Engineer: The target is acylphosphatase from Rhodobacterales: MTTVAMKARVTGRVQGVAFRTWARAEALRHGLTGWVRNEPDGSVRALLMGPSDSVADMVRHMGRGPGAASVKDVLTERTDPDPGISGFSITG

The starting nanobody is: QVQLVESGGGLVQAGGSLRLSCAVSGRTSSIQEVGWFRQAPGKEREFVAGISWSSGSPYVADSAKGRFTISRDNAKNSVYLQMDSLKPEDTALYYCAAGVVGSRLGLKSDRAYLYWGQGTQVTVSS

Backbone model:
């Protein structure tokens, strides 16, 4: 199994709509580690680590988000996996 | 897994043409974009051309504009890079890559692409 890490930036109406709690639940269901946080500019950022297909599925799900969200874009950037991170947490 | 296999590289004289192929297999339903990158010895990998997997909308880097054309064959799950008017500066290892997000700001960055092929060598002699 190849572990990859992707940073994601999600834009649109994505704060105040339970996006982070939804994202954590979805990431854990896919066996991913990482984090999700709100940013001051209104976006949500995440680090997604795990098998490449699980990361790909999570990115696709983030394009829809929870029912209250209105996602405009999901922008991704591959990065090196961070072995110091376990679980999936809301950091901001 | 998604697998990408490049073919069609080789040696060609300046001014000549080559057509590169990228066969895409595996979990292709997750793919949104396919792109071509190249890396010359001692240089960083650079974007050449990309195409939307669903719509077939192409995008070509400025350095290749007017000389290279990217296209897709839906039936064969393949993407092609037609390279015309080749120059010695086009000599490089050419990579096919696939991304799982739409064709927005990250299309040109190799870090936006999750899956990568092994590459096919193109050598343009003067």
């Amino acid at each position: 199994m190849t572990t990859v890490a992707m940073k994601a930036r999600v834009t649109g109406r994505v704060q105040g709509v339970a996006f982070r709690t939804w994202a954590r639940a979805e990431a854990l269901r896919h066996g991913l580690t990482g984090w999700v946080r709100n940013e001051p500019d209104g976006s949500v950022r995440a680090l997604l680590m795990g098998p490449s297909d699980s990361v790909a599925d999570m990115v696709r799900h983030m394009g829809r988000g929870p029912g209250a969200a209105s996602v405009k874009d999901v922008l991704t950037e591959r990065t090196d996996p961070d072995p110091g991170i376990s679980g999936f947490s809301i950091t901001g | 897994q998604v697998q990408l296999v490049e073919s069609g590289g080789g040696l060609v004289q300046a001014g000549g043409s080559l057509r590169l192929s990228c066969a895409v297999s595996g979990r292709t339903s997750s793919i949104q974009e396919v792109g071509w990158f190249r890396q010359a010895p001692g240089k960083e990998r650079e974007f050449v051309a990309g195409i939307s997997w669903s719509s077939g909308s192409p995008y070509v880097a400025d350095s290749a504009k007017g000389r290279f054309t990217i296209s897709r064959d839906n039936a064969k799950n393949s993407v092609y890079l037609q390279m015309d008017s080749l120059k010695p500066e086009d000599t490089a290892l050419y990579y096919c890559a696939a991304g799982v997000v739409g064709s927005r700001l990250g299309l040109k960055s190799d870090r936006a692409y999750l899956y990568w092929g092994q590459g096919t060598q193109v050598t343009v002699s003067s």

Analyst: All structures here are generated by a model, and all binding effects are predicted from them rather than measured.

Engineer: Numbering each chain sequentially, what does V100→A in the binder's CDR3 loop do?

Analyst: It is about level with the start by the score, so the start remains the reference. Neither version is placed reliably on the target, which leaves no contacts to interpret.

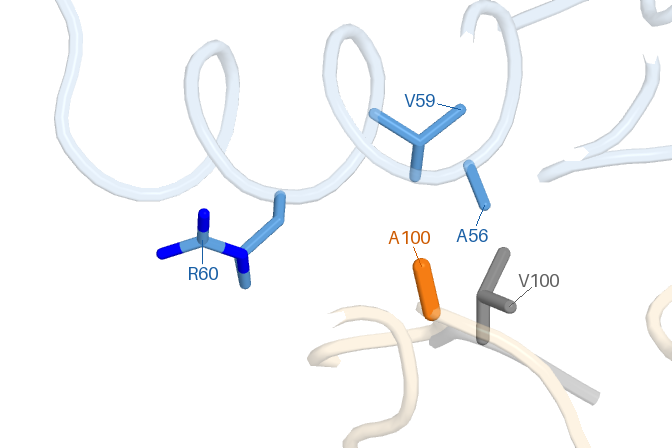
V100→A, with the old side chain gray, the new one orange, and target residues A56, V59 and R60 blue. Each close-up shows one of several predicted models, with close polar atoms joined by dashes; the description keeps to bonds found in a majority of the models.

Engineer: What about Y113→S, further along CDR3?

Analyst: The calculation disfavors it. A large aromatic side chain becomes a small polar one, but both poses are uncertain, so the reason is unclear.

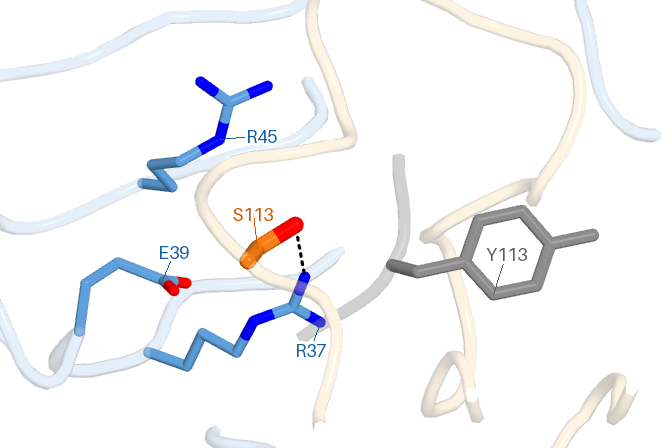
Y113→S, with the old binder laid onto the new pose, and target R37, E39 and R45.

Engineer: And V101→G, in the same loop?

Analyst: It is more likely to bind, by the model, and becomes the reference. A credible pose now emerges, with G101 just grazing target V59, V74 and T76. Since glycine offers so little contact, it may help by removing bulk or letting the backbone bend toward the target strand.

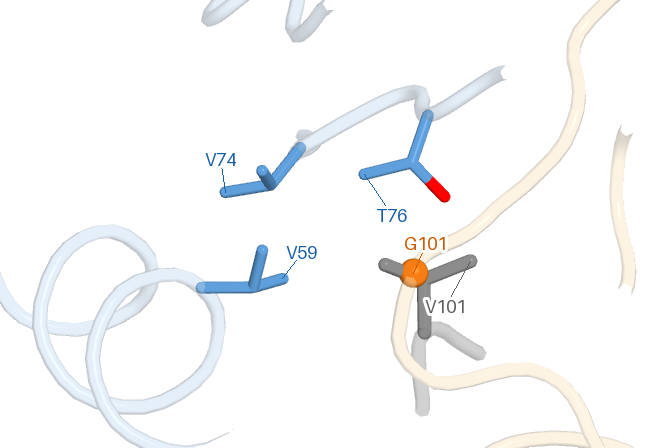
V101→G beside target V59, V74 and T76.

Engineer: How does the neighboring swap, G102→S, fare?

Analyst: It is superior by the score and is carried forward. Glycine makes backbone hydrogen bonds with target V74 and T76, while serine keeps the V74 pairing. Elsewhere, binder S30 gains contact and a hydrogen bond with target R60, though binder R104 approaches the like-charged target K72. The benefit may come from a shift in how the whole binder sits.

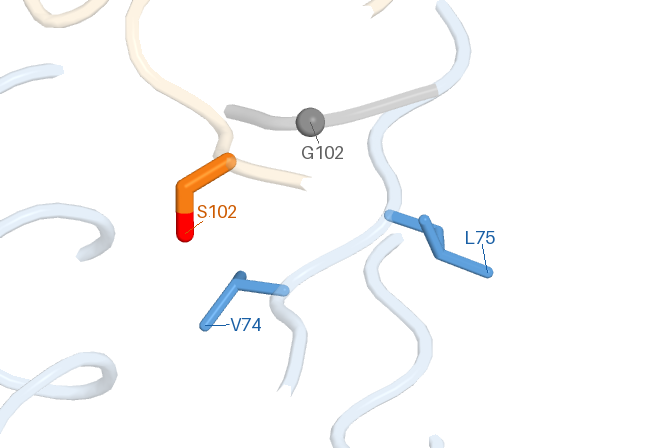
G102→S with target V74 and L75.

Engineer: What happens with R27→H/V100→L, spanning CDR1 and CDR3?

Analyst: That pair is inferior by the score. Histidine still lies against target D53 but lacks arginine's salt bridges to D53 and D57. Leucine extends valine's contacts with target A56 and V59 to M6 and V55, while binder S30 lets go of target R60. The lost polar contacts may outweigh the extra packing, though neither swap is isolated.

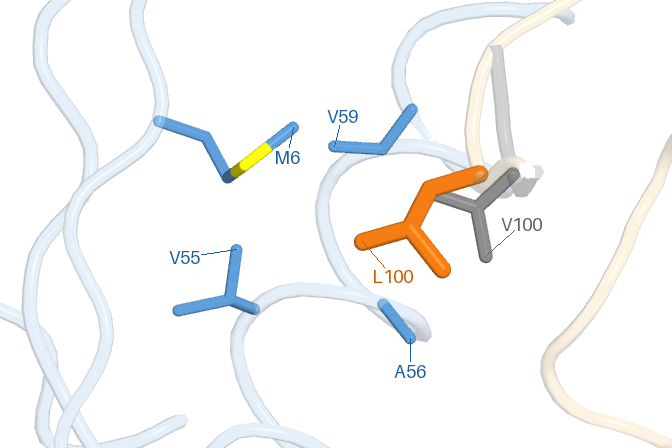
V100→L among target M6, V55, A56 and V59.

Engineer: And V100→W/Y115→N, both in CDR3?

Analyst: By the model, this is far less likely to bind. In the reference, V100 rests on target A56 and V59, and binder Y115 hydrogen bonds to target D53. The variant has no dependable pose. Tryptophan may crowd the helix, asparagine may be too short to replace tyrosine, or both.

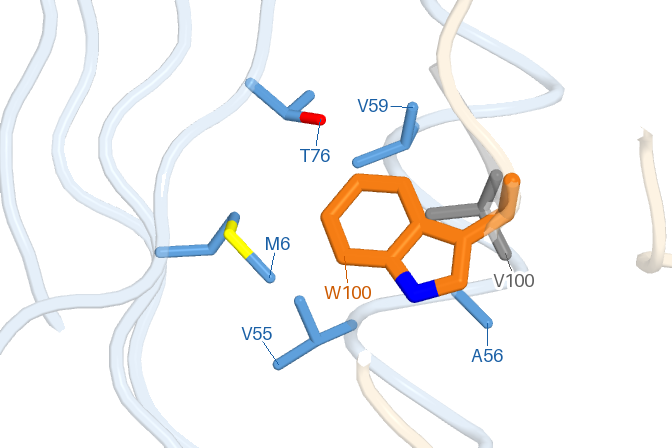
V100→W with target M6, V55, A56, V59 and T76.

Engineer: What comes of A112→N in CDR3?

Analyst: The calculation has no real preference, so alanine stays. Both residues hydrogen bond through their backbone to target T76. Asparagine adds a bond to the T76 backbone, which perhaps only repays the cost of taking its amide out of water.

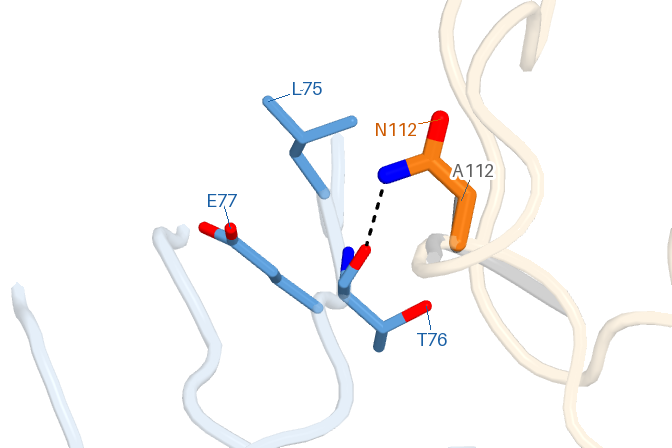
A112→N alongside target L75, T76 and E77.

Engineer: Suppose the round combines A112→S/Y115→H?

Analyst: The combination is strongly disfavored by the calculation. Binder position 112 loses its bond to target T76, and histidine only brushes target S52 and A56, without tyrosine's bond to D53. Hydrogen bonds from binder S30 to target R60 and binder R104 to target D73 also vanish, suggesting a wider loosening.

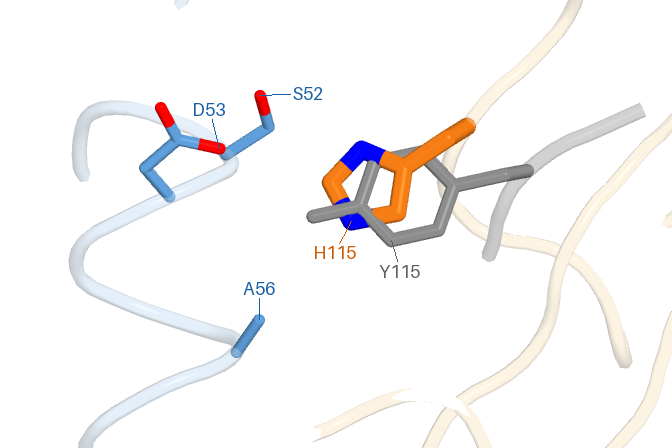
Y115→H near target S52, D53 and A56.

Engineer: How about R27→G/S30→R, both in CDR1?

Analyst: The calculation favors it, making it the new reference. Position 27 gives up its salt bridges to target D53 and D57, and R30 takes them over, replacing serine's hydrogen bonds to D57 and R60. Binder V2 and Y115 gain bonds to target D53 and S52 respectively, while binder R104 and A112 lose backbone bonds. Position 30 may present arginine to this acidic patch better, but the swaps share the credit.

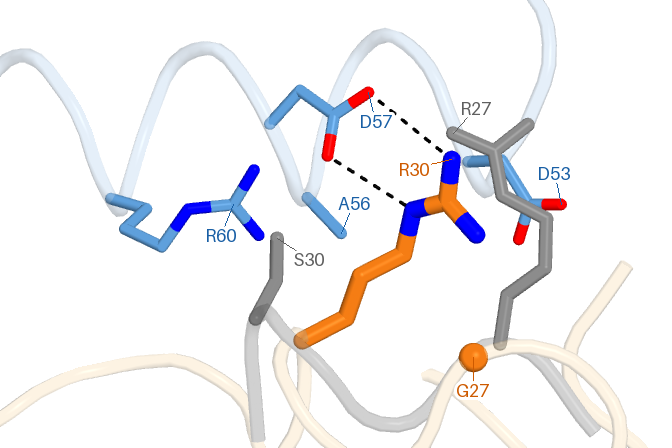
S30→R and R27→G with target D53, A56, D57 and R60.

Engineer: Back in CDR3, what does G101→N/D110→E give?

Analyst: A design far inferior by the score. Asparagine presses against target T76, where glycine makes only light contact. Glutamate loses the backbone hydrogen bond that D110 makes to target R78, and binder Y113 loses its R78 bond too. Either larger side chain could be displacing the loop.

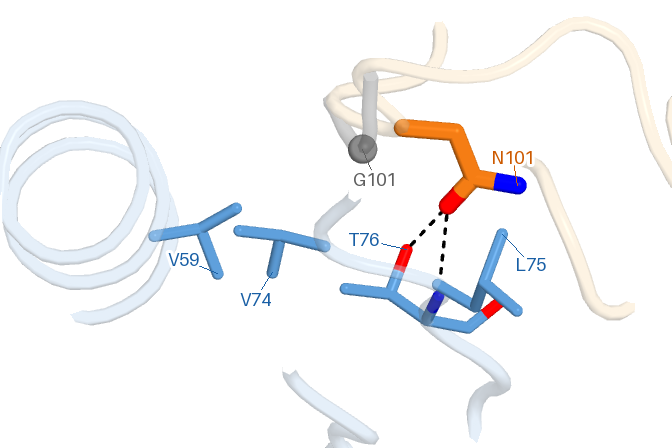
G101→N beside target V59, V74, L75 and T76.

Engineer: And S103→G/Y115→K, in that same loop?

Analyst: It is much less likely to bind, by the model, and its placement becomes uncertain. In the reference, binder S103 pairs backbones with target V74 and touches D73 and L75, while binder Y115 engages target S52, D53 and A56. Glycine may slacken the pairing, and lysine lacks tyrosine's flat ring, but their effects cannot be separated.

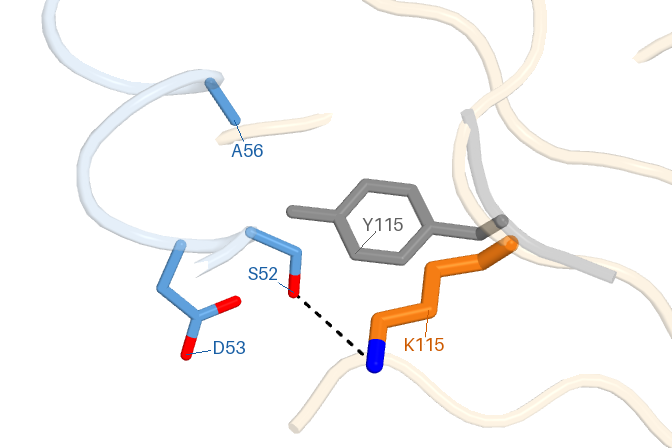
Y115→K with target S52, D53 and A56.

Engineer: What does S29→E do in CDR1?

Analyst: It roughly ties by the score, and the reference stands. Serine only skims target R60, whereas glutamate lies against it. Despite their opposite charges, no salt bridge appears.

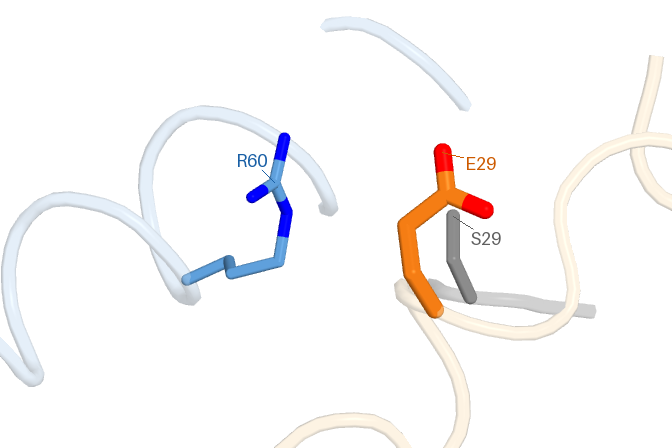
S29→E next to target R60.

Engineer: How does R30→K/S103→K compare?

Analyst: The calculation disfavors it heavily. K30 keeps the salt bridge to target D57 but loses D53, which arginine's broad charged group also reaches. K103 gains a salt bridge to target D73 but loses the backbone pairing with V74. The new charge pair apparently cannot cover those losses.

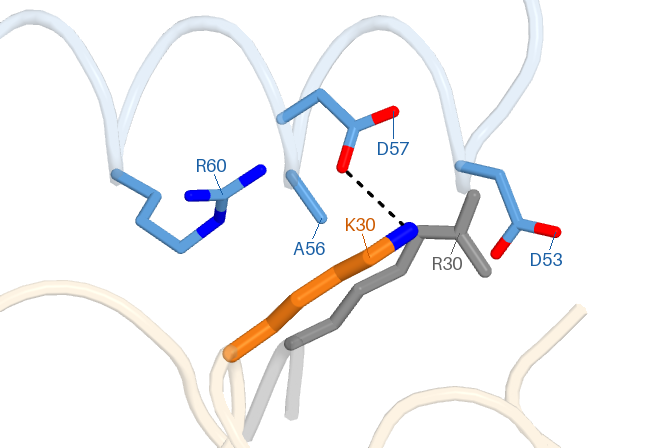
R30→K with target D53, A56, D57 and R60.

Engineer: And R30→D/G101→N?

Analyst: This one is far inferior by the score, with no trustworthy pose. Aspartate would put negative charge where arginine bridges target D53 and D57, so repulsion is plausible. Asparagine at binder position 101 also features in an earlier large loss and may contribute.

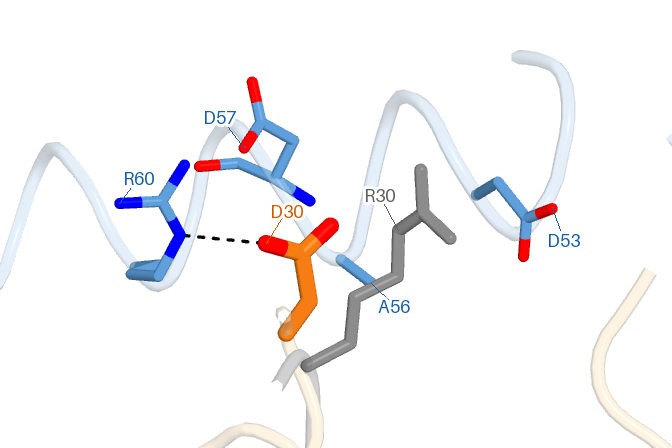
R30→D with target D53, A56, D57 and R60.

Engineer: What about R30→N/S103→M?

Analyst: Binding is much less likely, by the model. Neutral N30 hydrogen bonds to target R60 instead of bridging the aspartates. M103 loses serine's V74 pairing and finds no lasting contact, while binder D110 and Y113 release target R78. Both loops seem to lose their footing.

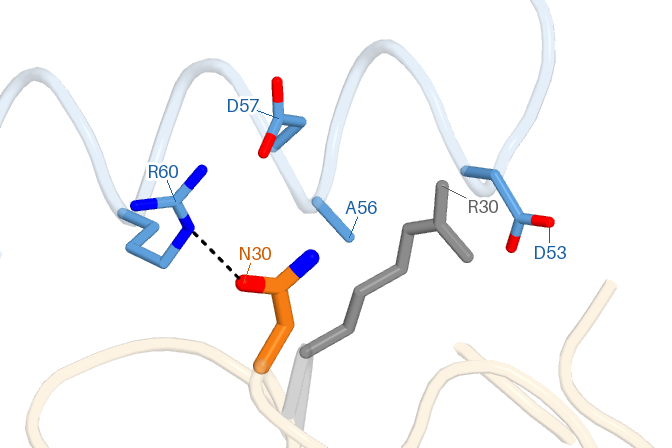
R30→N with target D53, A56, D57 and R60.

Engineer: How does S29→F/L107→N, in CDR1 and CDR3, turn out?

Analyst: It is superior by the score and becomes the reference. Phenylalanine rests against target R60, which serine hardly reaches, and aromatic rings generally suit arginine's flat, charged end. Binder position 107 has no steady target contact before or after. The ring is a tempting explanation, but an indirect effect of N107 remains possible.

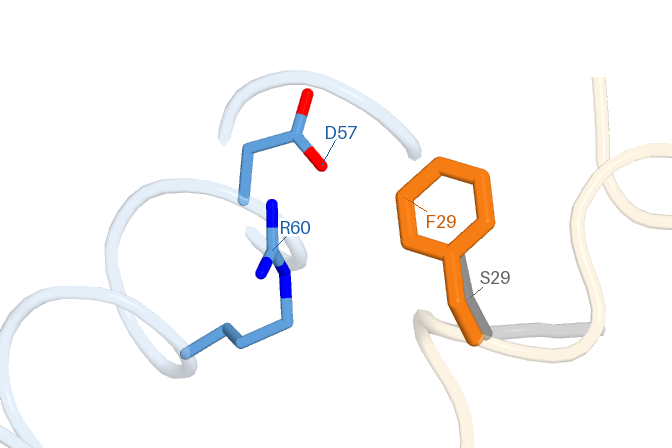
S29→F near target D57 and R60.

Engineer: What does L114→F do in CDR3?

Analyst: It is strongly disfavored by the calculation. Leucine nestles against target V4, M6 and A56, and phenylalanine additionally reaches S52, V55 and R78. However, binder V2 loses its bond to target D53, and binder Y115 loses its hold on target S52. The larger ring may push its neighbors out of position.

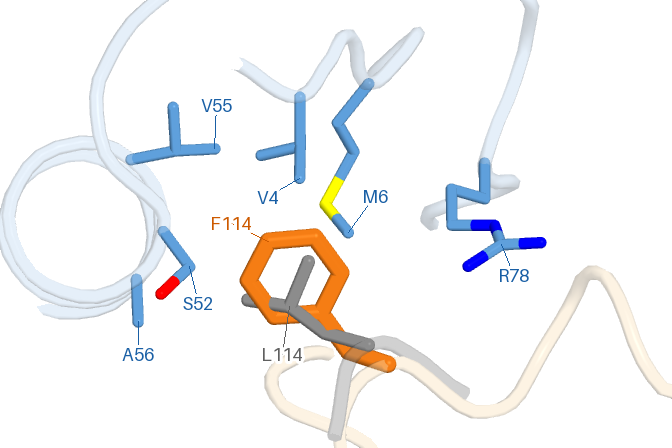
L114→F among target V4, M6, S52, V55, A56 and R78.

Engineer: And L114→W at the same position?

Analyst: It is less likely to bind than the reference, by the model. Tryptophan keeps target V4 and M6, leaves A56, and adds contacts including hydrogen bonds to S52 and R78. Binder R104 gains a salt bridge to target D73, but binder V2 again loses target D53, and binder R30 sits less closely on the helix. Extra bulk again seems to cost contacts elsewhere.

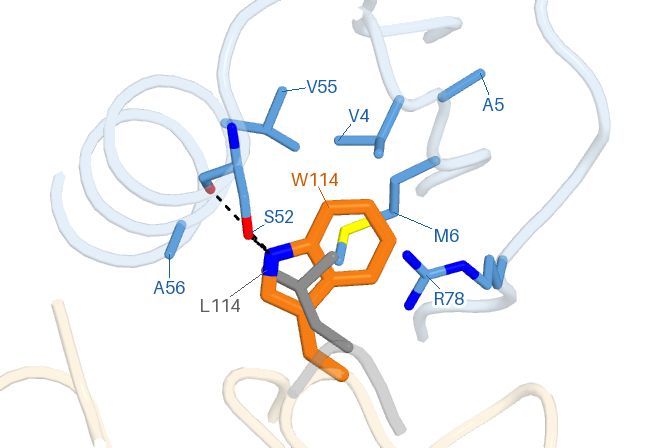
L114→W among target V4, A5, M6, S52, V55, A56 and R78.

Engineer: Which design is best overall?

Analyst: The one carrying R27→G/S29→F/S30→R/V101→G/G102→S/L107→N. It is far superior to the start by the score, and its predicted interface is confident. Its sequence is: QVQLVESGGGLVQAGGSLRLSCAVSGGTFRIQEVGWFRQAPGKEREFVAGISWSSGSPYVADSAKGRFTISRDNAKNSVYLQMDSLKPEDTALYYCAAGVGSSRLGNKSDRAYLYWGQGTQVTVSS

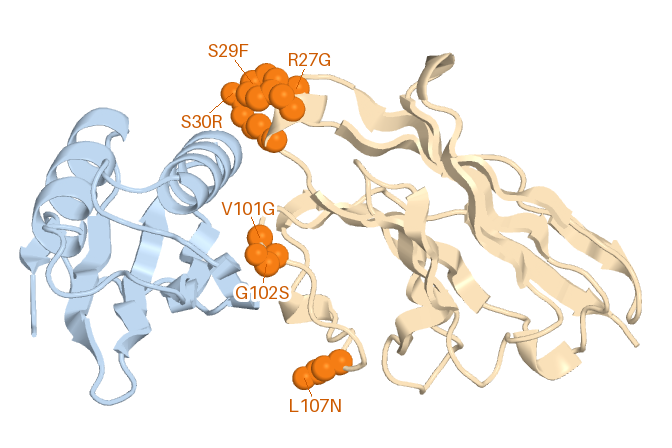
The whole final complex, with the target pale blue, the binder pale orange, and side chains that differ from the start as orange spheres.

Engineer: So what does this target want from a binder?

Analyst: Along the target helix, the predictions favor arginine at binder position 30 to bridge target D53 and D57, and tyrosine at binder 115 against target S52, D53 and A56. An aromatic ring at binder 29 may suit target R60. These preferences are inferred from paired swaps.

Along the target strand, they favor glycine at binder 101 and serine at 102, each supported by a single swap. In the final model, S102 pairs with the backbone of target V74, while the backbones of binder D110, R111 and Y113 hold target R78. Between helix and strand, the moderately sized hydrophobic binder residues V100 and L114 cover target V4, M6, A56 and V59.

The predictions disfavor aromatic bulk at binder 114 and, in the starting design, serine at 113. They also disfavor the combinations that enlarge binder 100 or 101 or replace R30, S103 or Y115. Added contacts alone are a poor guide here, because what a swap disturbs elsewhere appears to matter as much as what it touches.